The binder covers a charged surface on an ABC transporter substrate-binding protein. At its centre, an acidic stretch of helix runs into a long loop rich in cysteine and lysine, with neighbouring helices and loops forming the rim.

Target sequence: MNLLVIGGHERMEKDYMVMAKKKGYKTKVYTTMSSKLNNSIGRPDAVVILTSTVSHKMSRTVESQAKKQDILIVRHKNSSKVAFNECLDMVDECLGNCSKCKLKDKQKQKNI

Starting nanobody (VHH): EVQLLESGGGLVQPGGSLRLSCAASGFTVNRYGMSWVRQAPGKGPEWVSGISARRGRTYYADSVKGRFTISRDNSKNTLYLQMNSLRAEDTAVYYCAKLAYYGNEAYISYRGQGTLVTVSS

Predicted complex (target, then binder):
């Protein structure tokens, strides 16, 4: 499972990678544009864009490549750990992968 | 209104095969991650397989890998589970489901009534 993370704070890069690894994702994080990223985003299973920390140009470049390959895009304005966990939950929901999760007996109400 | 209707369950001998279907209405199955889950008598639910939104990448629990195949037909808005090399421990009620995720936990957001699969000599 490959995840591409665009944005966030450089100091949080390891935190994002650790959090994603607990869910079974191998993660690449780009907090700034690079020539490698500009040339190709690769073939991740999903892209997470932390929009408050990326330029419009960086976001457009990544989104354009992801759309051409029909790669899932998850966006979040905030780059906190809580926000990144919400992004990972949205990725899981779109992928339908519970190989690393615990399925619970009760249906969860909207406002747990 | 979202509805999911599972079918294709029945009684089968060990080593046999069954194909389960799940007809969906009120939403488009290829826009969401979809799952098959099962519940054996007296046990909690078990995630069996999933298929991603759009690209349709497939995932399997270790207990069914190589024996079960999840698929979908977007023109019929229908999800399938092909089950081969069935074992007694596969006996359960099978549900197609949309899951909601919270950290490393998941919950059934929607499911149908289920279809019973009995694997017995």
């Amino acid at each position: 499972m490959n995840l591409l993370v665009i944005g966030g704070h450089e100091r949080m890069e390891k935190d994002y990678m650790v959090m994603a690894k607990k869910k079974g994702y191998k993660t690449k994080v780009y907090t700034t544009m690079s020539s490698k990223l500009n040339n190709s985003i690769g073939r991740p299973d999903a892209v997470v864009i932390l929009t408050s920390t990326v330029s419009h140009k960086m976001s457009r470049t990544v989104e354009s490549q992801a759309k051409k390959q029909d790669i899932l895009i998850v966006r979040h304005k905030n780059s906190s750990k809580v926000a990144f966990n919400e992004c990972l939950d949205m990725v899981d929901e779109c992928l339908g992968n519970c190989s690393k999760c615990k399925l619970k007996d009760k249906q969860k109400q909207k406002n747990i | 209104e979202v509805q999911l209707l599972e079918s294709g369950g029945g009684l089968v001998q060990p080593g046999g095969s069954l194909r389960l279907s799940c007809a969906a209405s009120g939403f488009t199955v290829n826009r969401y991650g979809m799952s098959w889950v099962r519940q054996a008598p007296g046990k909690g639910p078990e995630w069996v397989s999933g298929i991603s939104a759009r690209r349709g990448r497939t995932y399997y629990a270790d207990s069914v890998k190589g024996r079960f195949t999840i698929s979908r037909d977007n023109s019929k808005n229908t999800l399938y589970l092909q089950m081969n090399s069935l074992r007694a421990e596969d006996t359960a009620v099978y549900y197609c489901a949309k899951l909601a995720y919270y950290g490393n936990e998941a919950y059934i957001s929607y499911r149908g009534q289920g279809t019973l699969v009995t694997v017995s000599s």

Residues are numbered sequentially along each chain, not by an antibody scheme. Each variant carries one substitution in the binder and is compared with the incumbent, the best design so far. Every gain, loss and neutral effect, like every structure, is estimated by computation rather than measured.

## Position 52: threonine

Threonine in place of Ser52, in CDR2, is predicted to be strongly deleterious. Serine rests against the target's Leu95 and shares a backbone hydrogen bond with it, whereas threonine only grazes the loop. The salt bridge from binder Lys98 to target Glu93 also disappears. A branched side chain may prevent the close approach that backbone pairing needs.

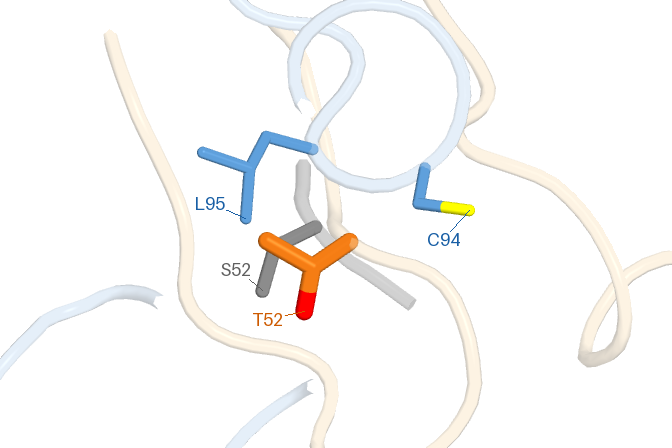
Threonine (orange) in place of Ser52 (gray), with target Cys94 and Leu95 (blue). Throughout, dashed lines are the polar contacts of just the one model drawn; the discussion ignores those that don't recur across predictions.

## Position 108: valine

Valine in place of Ile108, in CDR3, is predicted to be neutral, and the starting design remains the incumbent. Both residues merely brush the target's Leu103, so one carbon fewer apparently matters little.

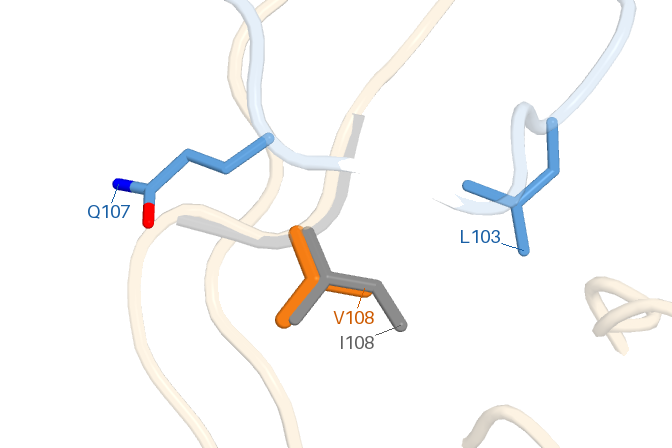
Valine in place of Ile108, with target Leu103 and Gln107.

## Position 33: asparagine

Asparagine in place of Gly33, in CDR1, brings a large predicted loss. Glycine forms a backbone hydrogen bond with the target's Glu93. The variant cannot be placed reliably on the target, so a lack of room for the side chain is only a plausible explanation.

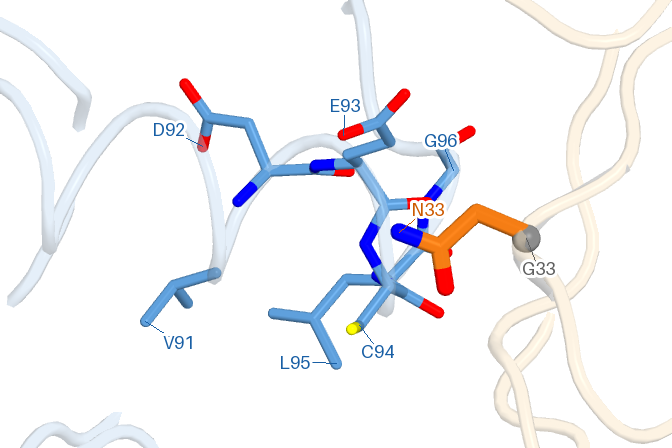
Asparagine in place of Gly33, laid onto the incumbent's pose, with target Val91 to Gly96.

## Position 35: glutamine

With glutamine in place of Ser35, in CDR1, the nanobody is expected to be a much weaker binder. Serine makes only glancing contact with the target's Gly96, and no dependable pose emerges for the variant. A position that contributes little may still have little space to spare.

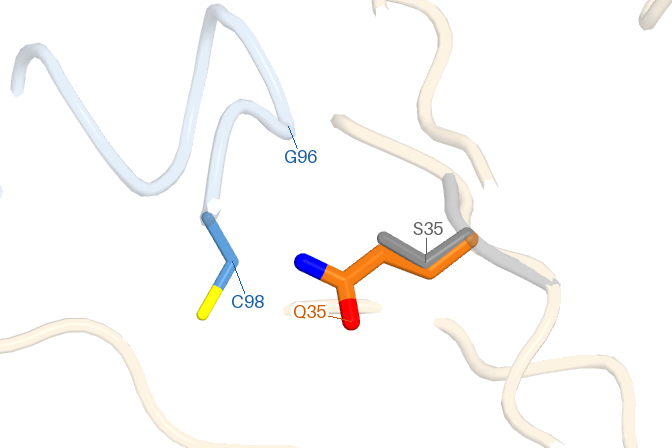
Glutamine in place of Ser35, laid onto the incumbent's pose, with target Gly96 and Cys98.

## Position 104: phenylalanine

Phenylalanine in place of Asn104, in CDR3, is predicted to be beneficial, and this variant becomes the incumbent. Asparagine's backbone hydrogen bond with target Lys102 is preserved, while the ring adds contact with Lys22 and Lys23 on a target helix. Lysine carries its charge at the end of a hydrocarbon chain, and these chains probably offer the ring a nonpolar surface.

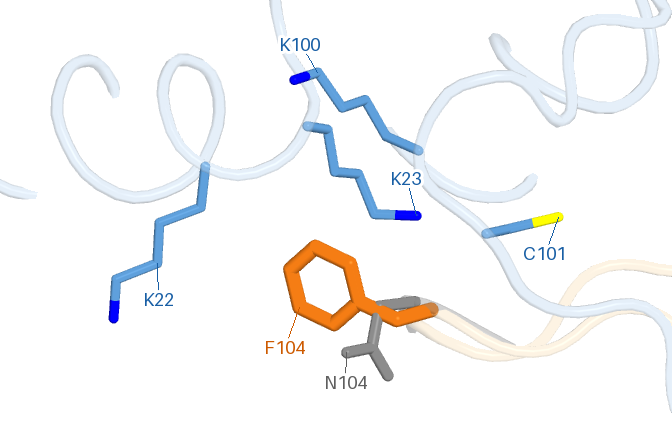
Phenylalanine in place of Asn104, with target Lys22 and Lys23.

## Position 101: arginine

Arginine in place of Tyr101, in CDR3, underperforms severely in silico. Tyrosine lies across the target's Asp89, Asp92, Glu93, Asn97, Cys98 and Cys101. Arginine hydrogen-bonds to the target backbone at Cys94 and Asn97 but, despite its positive charge, gives up the contacts with the acidic residues. A broad ring seems to fit this patch better than a flexible cation.

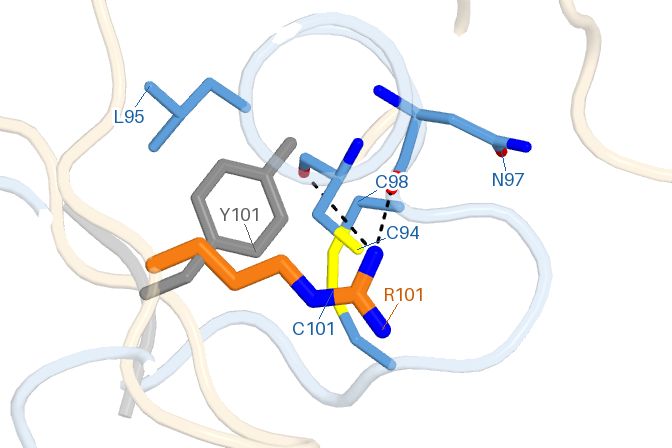
Arginine in place of Tyr101, with the old binder laid onto the new pose beside target Cys94, Asn97 and Cys101.

## Position 59: histidine

Histidine in place of Tyr59, in CDR2, yields a predicted gain and joins Phe104 in the incumbent. Both rings contact the target's Met1 and Asn97, but histidine exchanges packing against target Leu95 for a hydrogen bond to its backbone. That bond may outweigh the lost packing, which includes the contact of binder Trp47 with target Asn97.

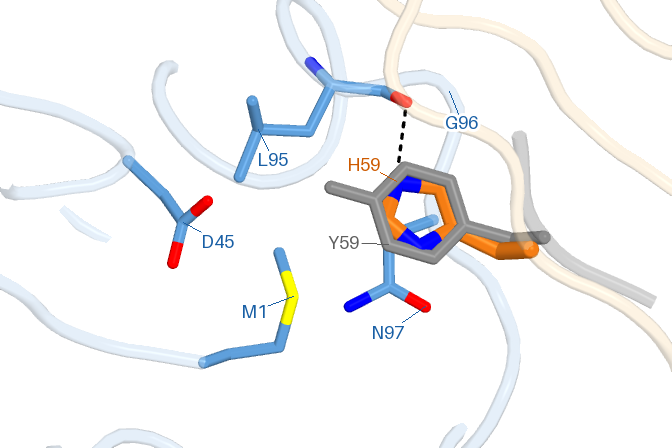
Histidine in place of Tyr59, with target Met1, Leu95 and Asn97.

## Position 106: tryptophan

Tryptophan in place of Ala106, in CDR3, is far inferior by the score. Alanine pairs its backbone with the target's Lys102 and Lys104, and tryptophan keeps only the second bond. The pose shifts, and the indole takes over contacts with target Asp92 and Glu93 from binder Tyr101. The added packing appears to come at the expense of better interactions.

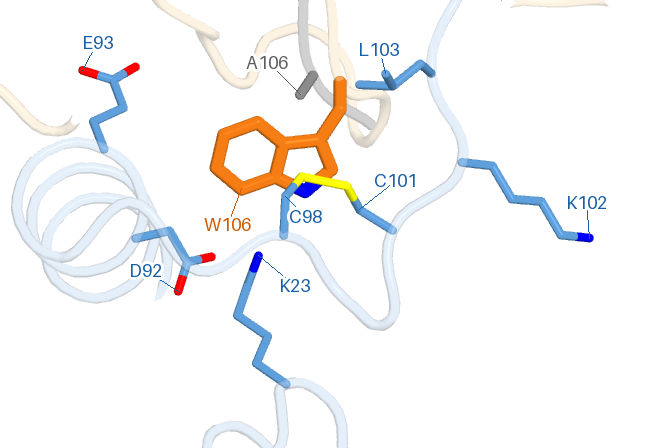
Tryptophan in place of Ala106, with target Asp92, Glu93 and Lys102.

## Position 104: glutamine

Glutamine in place of Phe104 is predicted to be highly deleterious. The backbone bond to target Lys102 survives, and glutamine adds a hydrogen bond to the backbone of target Lys22. This seems a poor exchange for the ring's packing against the target's Lys22 and Lys23.

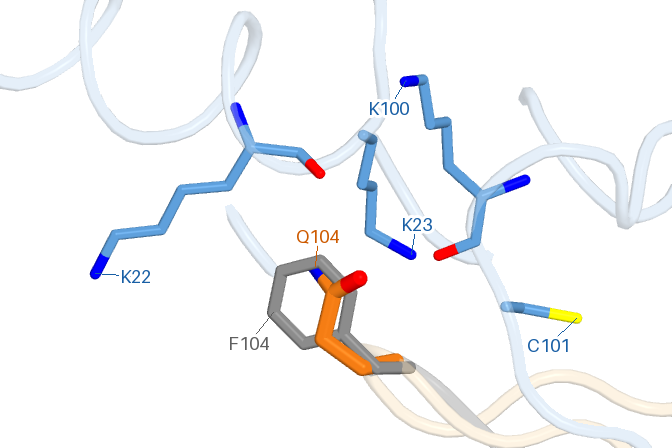
Glutamine in place of Phe104, with target Lys22 and Lys23.

## Position 110: histidine

The variant with histidine in place of Tyr110, in CDR3, is expected to be a far weaker binder. Tyrosine leans on the target's Ile112, which may suit a smaller, more polar ring less well. The variant's pose is too uncertain to confirm this.

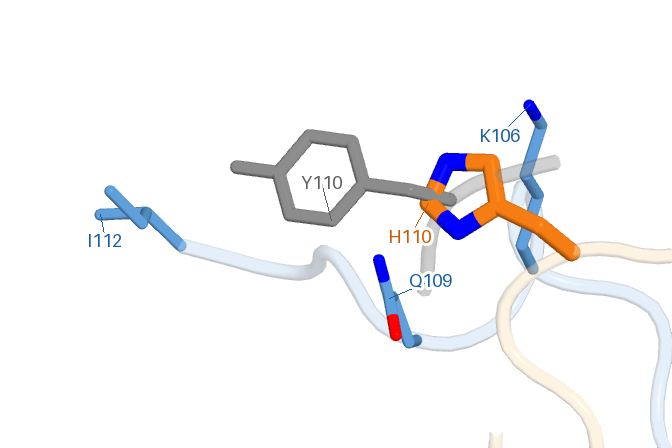
Histidine in place of Tyr110, with target Lys106, Gln109 and Ile112.

## Position 106: leucine

Leucine in place of Ala106 gives a large predicted loss. It reaches the target's Cys98 and Cys101 but, as with tryptophan, the pose moves and the backbone bond to target Lys102 breaks. The binder also loses the His59 hydrogen bond and the Lys98 salt bridge. Both variants suggest that bulk here pushes the loops out of alignment.

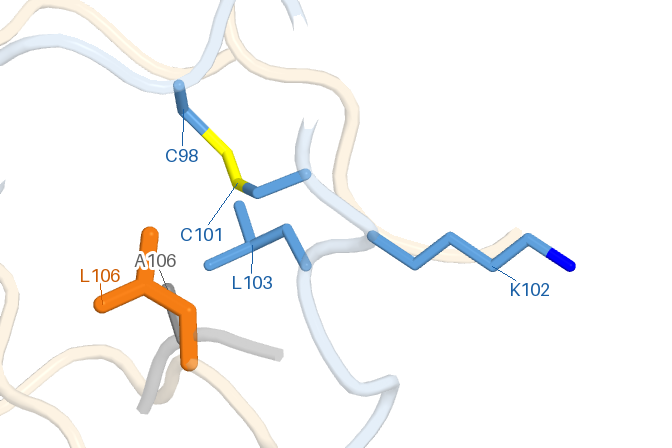
Leucine in place of Ala106, with target Cys98, Cys101 and Lys102.

## Position 104: asparagine

Asparagine in place of Phe104, a return to the starting residue, underperforms by a wide margin in silico. The backbone bond to target Lys102 remains, but packing against target Lys22 and Lys23 is gone. The ring thus appears to matter with His59 present too.

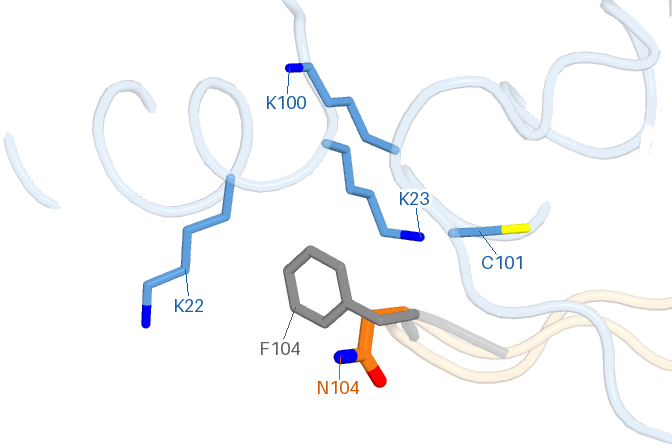
Asparagine in place of Phe104, with target Lys22 and Lys23.

## Position 52: arginine

Arginine in place of Ser52 is predicted to be strongly deleterious. It retains serine's contacts with target Leu95, but its CDR2 neighbours lose theirs: Arg54 leaves target Asp70, while Arg55 and His59 give up hydrogen bonds to the target backbone. Together with threonine, this suggests that the loop sits best with a small, unbranched residue here.

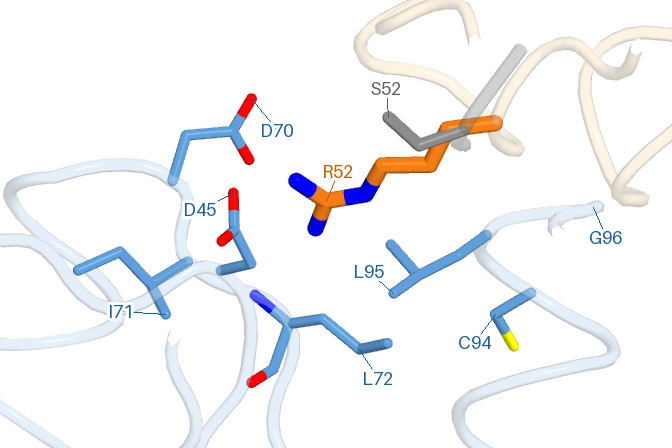
Arginine in place of Ser52, with target Asp45, Asp70 and Leu95.

## Position 104: tryptophan

Tryptophan in place of Phe104 is markedly inferior by the score, a large loss. It keeps the backbone bond to target Lys102 and the contact with target Lys22, but misses Lys23. Of the residues tried, only phenylalanine lies against both helix lysines, so ring shape probably counts as well as aromatic character.

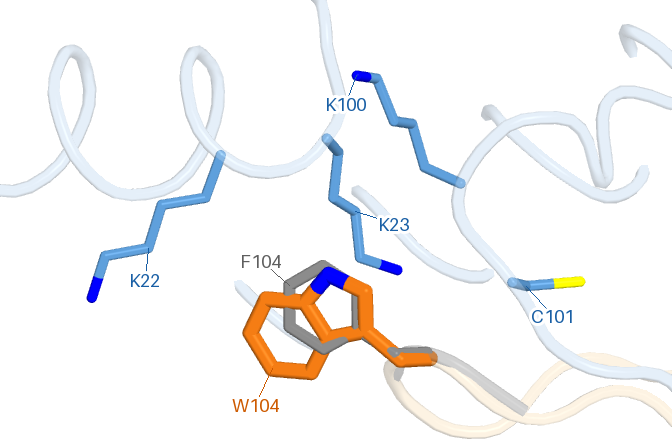
Tryptophan in place of Phe104, with target Lys22 and Lys23.

## Position 105: phenylalanine

With phenylalanine in place of Glu105, in CDR3, the design is expected to be a weaker binder. Glutamate lies along the target's Lys104 and forms a salt bridge with it. The ring contacts target Lys102 and Lys104, which apparently does not repay the lost charge pair.

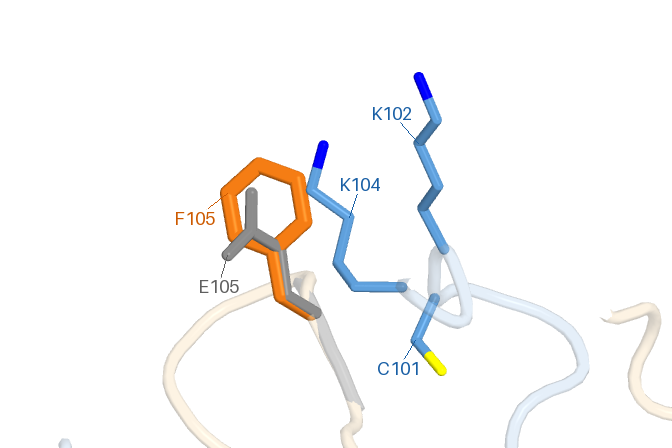
Phenylalanine in place of Glu105, with target Lys102 and Lys104.

## Position 109: glycine

Glycine in place of Ser109, in CDR3, results in a predicted loss. Serine has no persistent target contact, and glycine only skims target Lys108 to Lys110. Contacts elsewhere are both gained and lost, and offer no clear explanation.

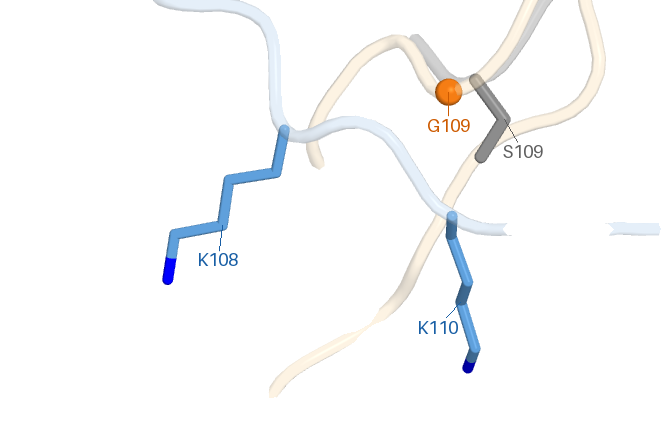
Glycine in place of Ser109, with target Lys108 and Lys110.

## Position 103: leucine

Leucine in place of the binder's Gly103, in CDR3, greatly underperforms in silico. Its backbone still hydrogen-bonds to target Lys23 and Asp89, and its side chain reaches target Asn85. However, binder Trp47, Arg55 and Tyr107 lose contacts, perhaps because glycine permits a loop shape that leucine strains.

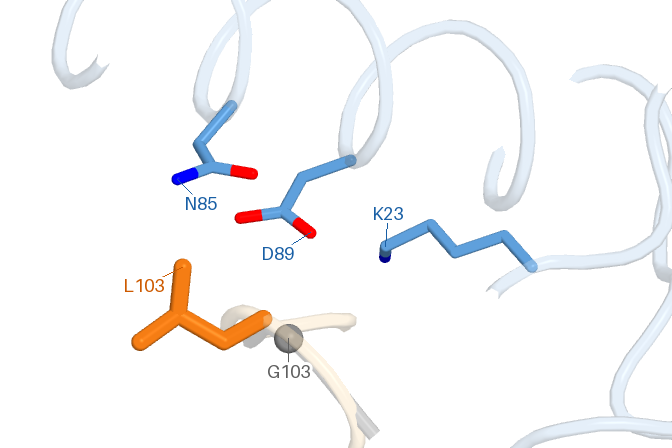
Leucine in place of Gly103, with target Lys23, Asn85 and Asp89.

## Position 99: tyrosine

Tyrosine in place of Leu99, in CDR3, is predicted to be severely deleterious. Leucine makes a hydrophobic contact with the target's Leu103. The larger ring may not fit there, although the variant has no trustworthy pose to inspect.

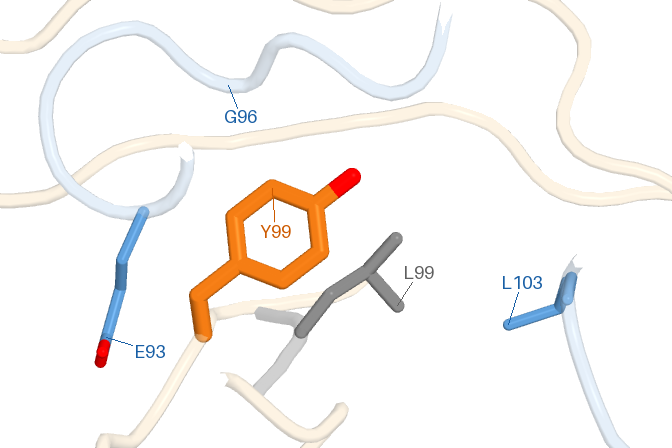
Tyrosine in place of Leu99, laid onto the incumbent's pose, with target Glu93, Gly96 and Leu103.

## Position 35: asparagine

Asparagine in place of Ser35 is inferior by the score. Like serine, it scarcely meets the target's Gly96, so direct contacts do not explain the loss. The penalty is smaller than for glutamine, consistent with a cost that grows with side-chain size.

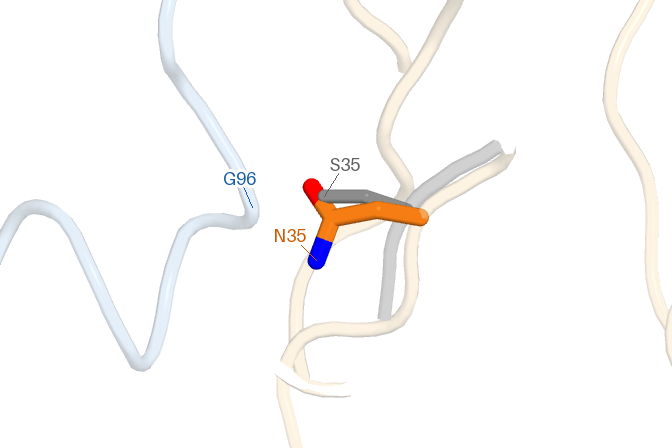
Asparagine in place of Ser35, with target Gly96.

## The final design

The best design carries phenylalanine in place of Asn104 and histidine in place of Tyr59. It is expected to be a much stronger binder than the starting nanobody, and its interface is predicted with confidence.

Final sequence: EVQLLESGGGLVQPGGSLRLSCAASGFTVNRYGMSWVRQAPGKGPEWVSGISARRGRTHYADSVKGRFTISRDNSKNTLYLQMNSLRAEDTAVYYCAKLAYYGFEAYISYRGQGTLVTVSS

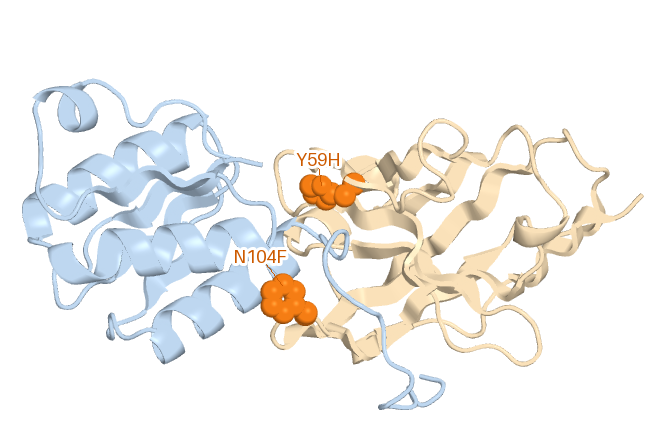
The final complex, with the target pale blue, the binder pale orange, and binder Phe104 and His59 as orange spheres.

The predictions favor a binder that pairs its backbone closely with the target's long loop, through Ser52 and Ala53 in CDR2 and Phe104 and Ala106 in CDR3. Around these bonds they favor particular rings: Tyr101 across the acidic helix and adjoining loop, Phe104 against target Lys22 and Lys23, His59 bonded to the backbone of target Leu95, and Tyr110 beside target Ile112.

The binder's Leu99 and framework Val37, Pro45 and Trp47 supply nonpolar partners for target Leu103. Salt bridges join binder Arg57, Lys98 and Glu105 to target Asp45, Glu93 and Lys104, respectively, though only the last is tested by substitution.

The predictions disfavor larger side chains at binder positions 33, 35, 52, 99, 103 and 106, as well as glycine at 109. They also argue against gaining packing at the cost of an existing backbone bond or salt bridge.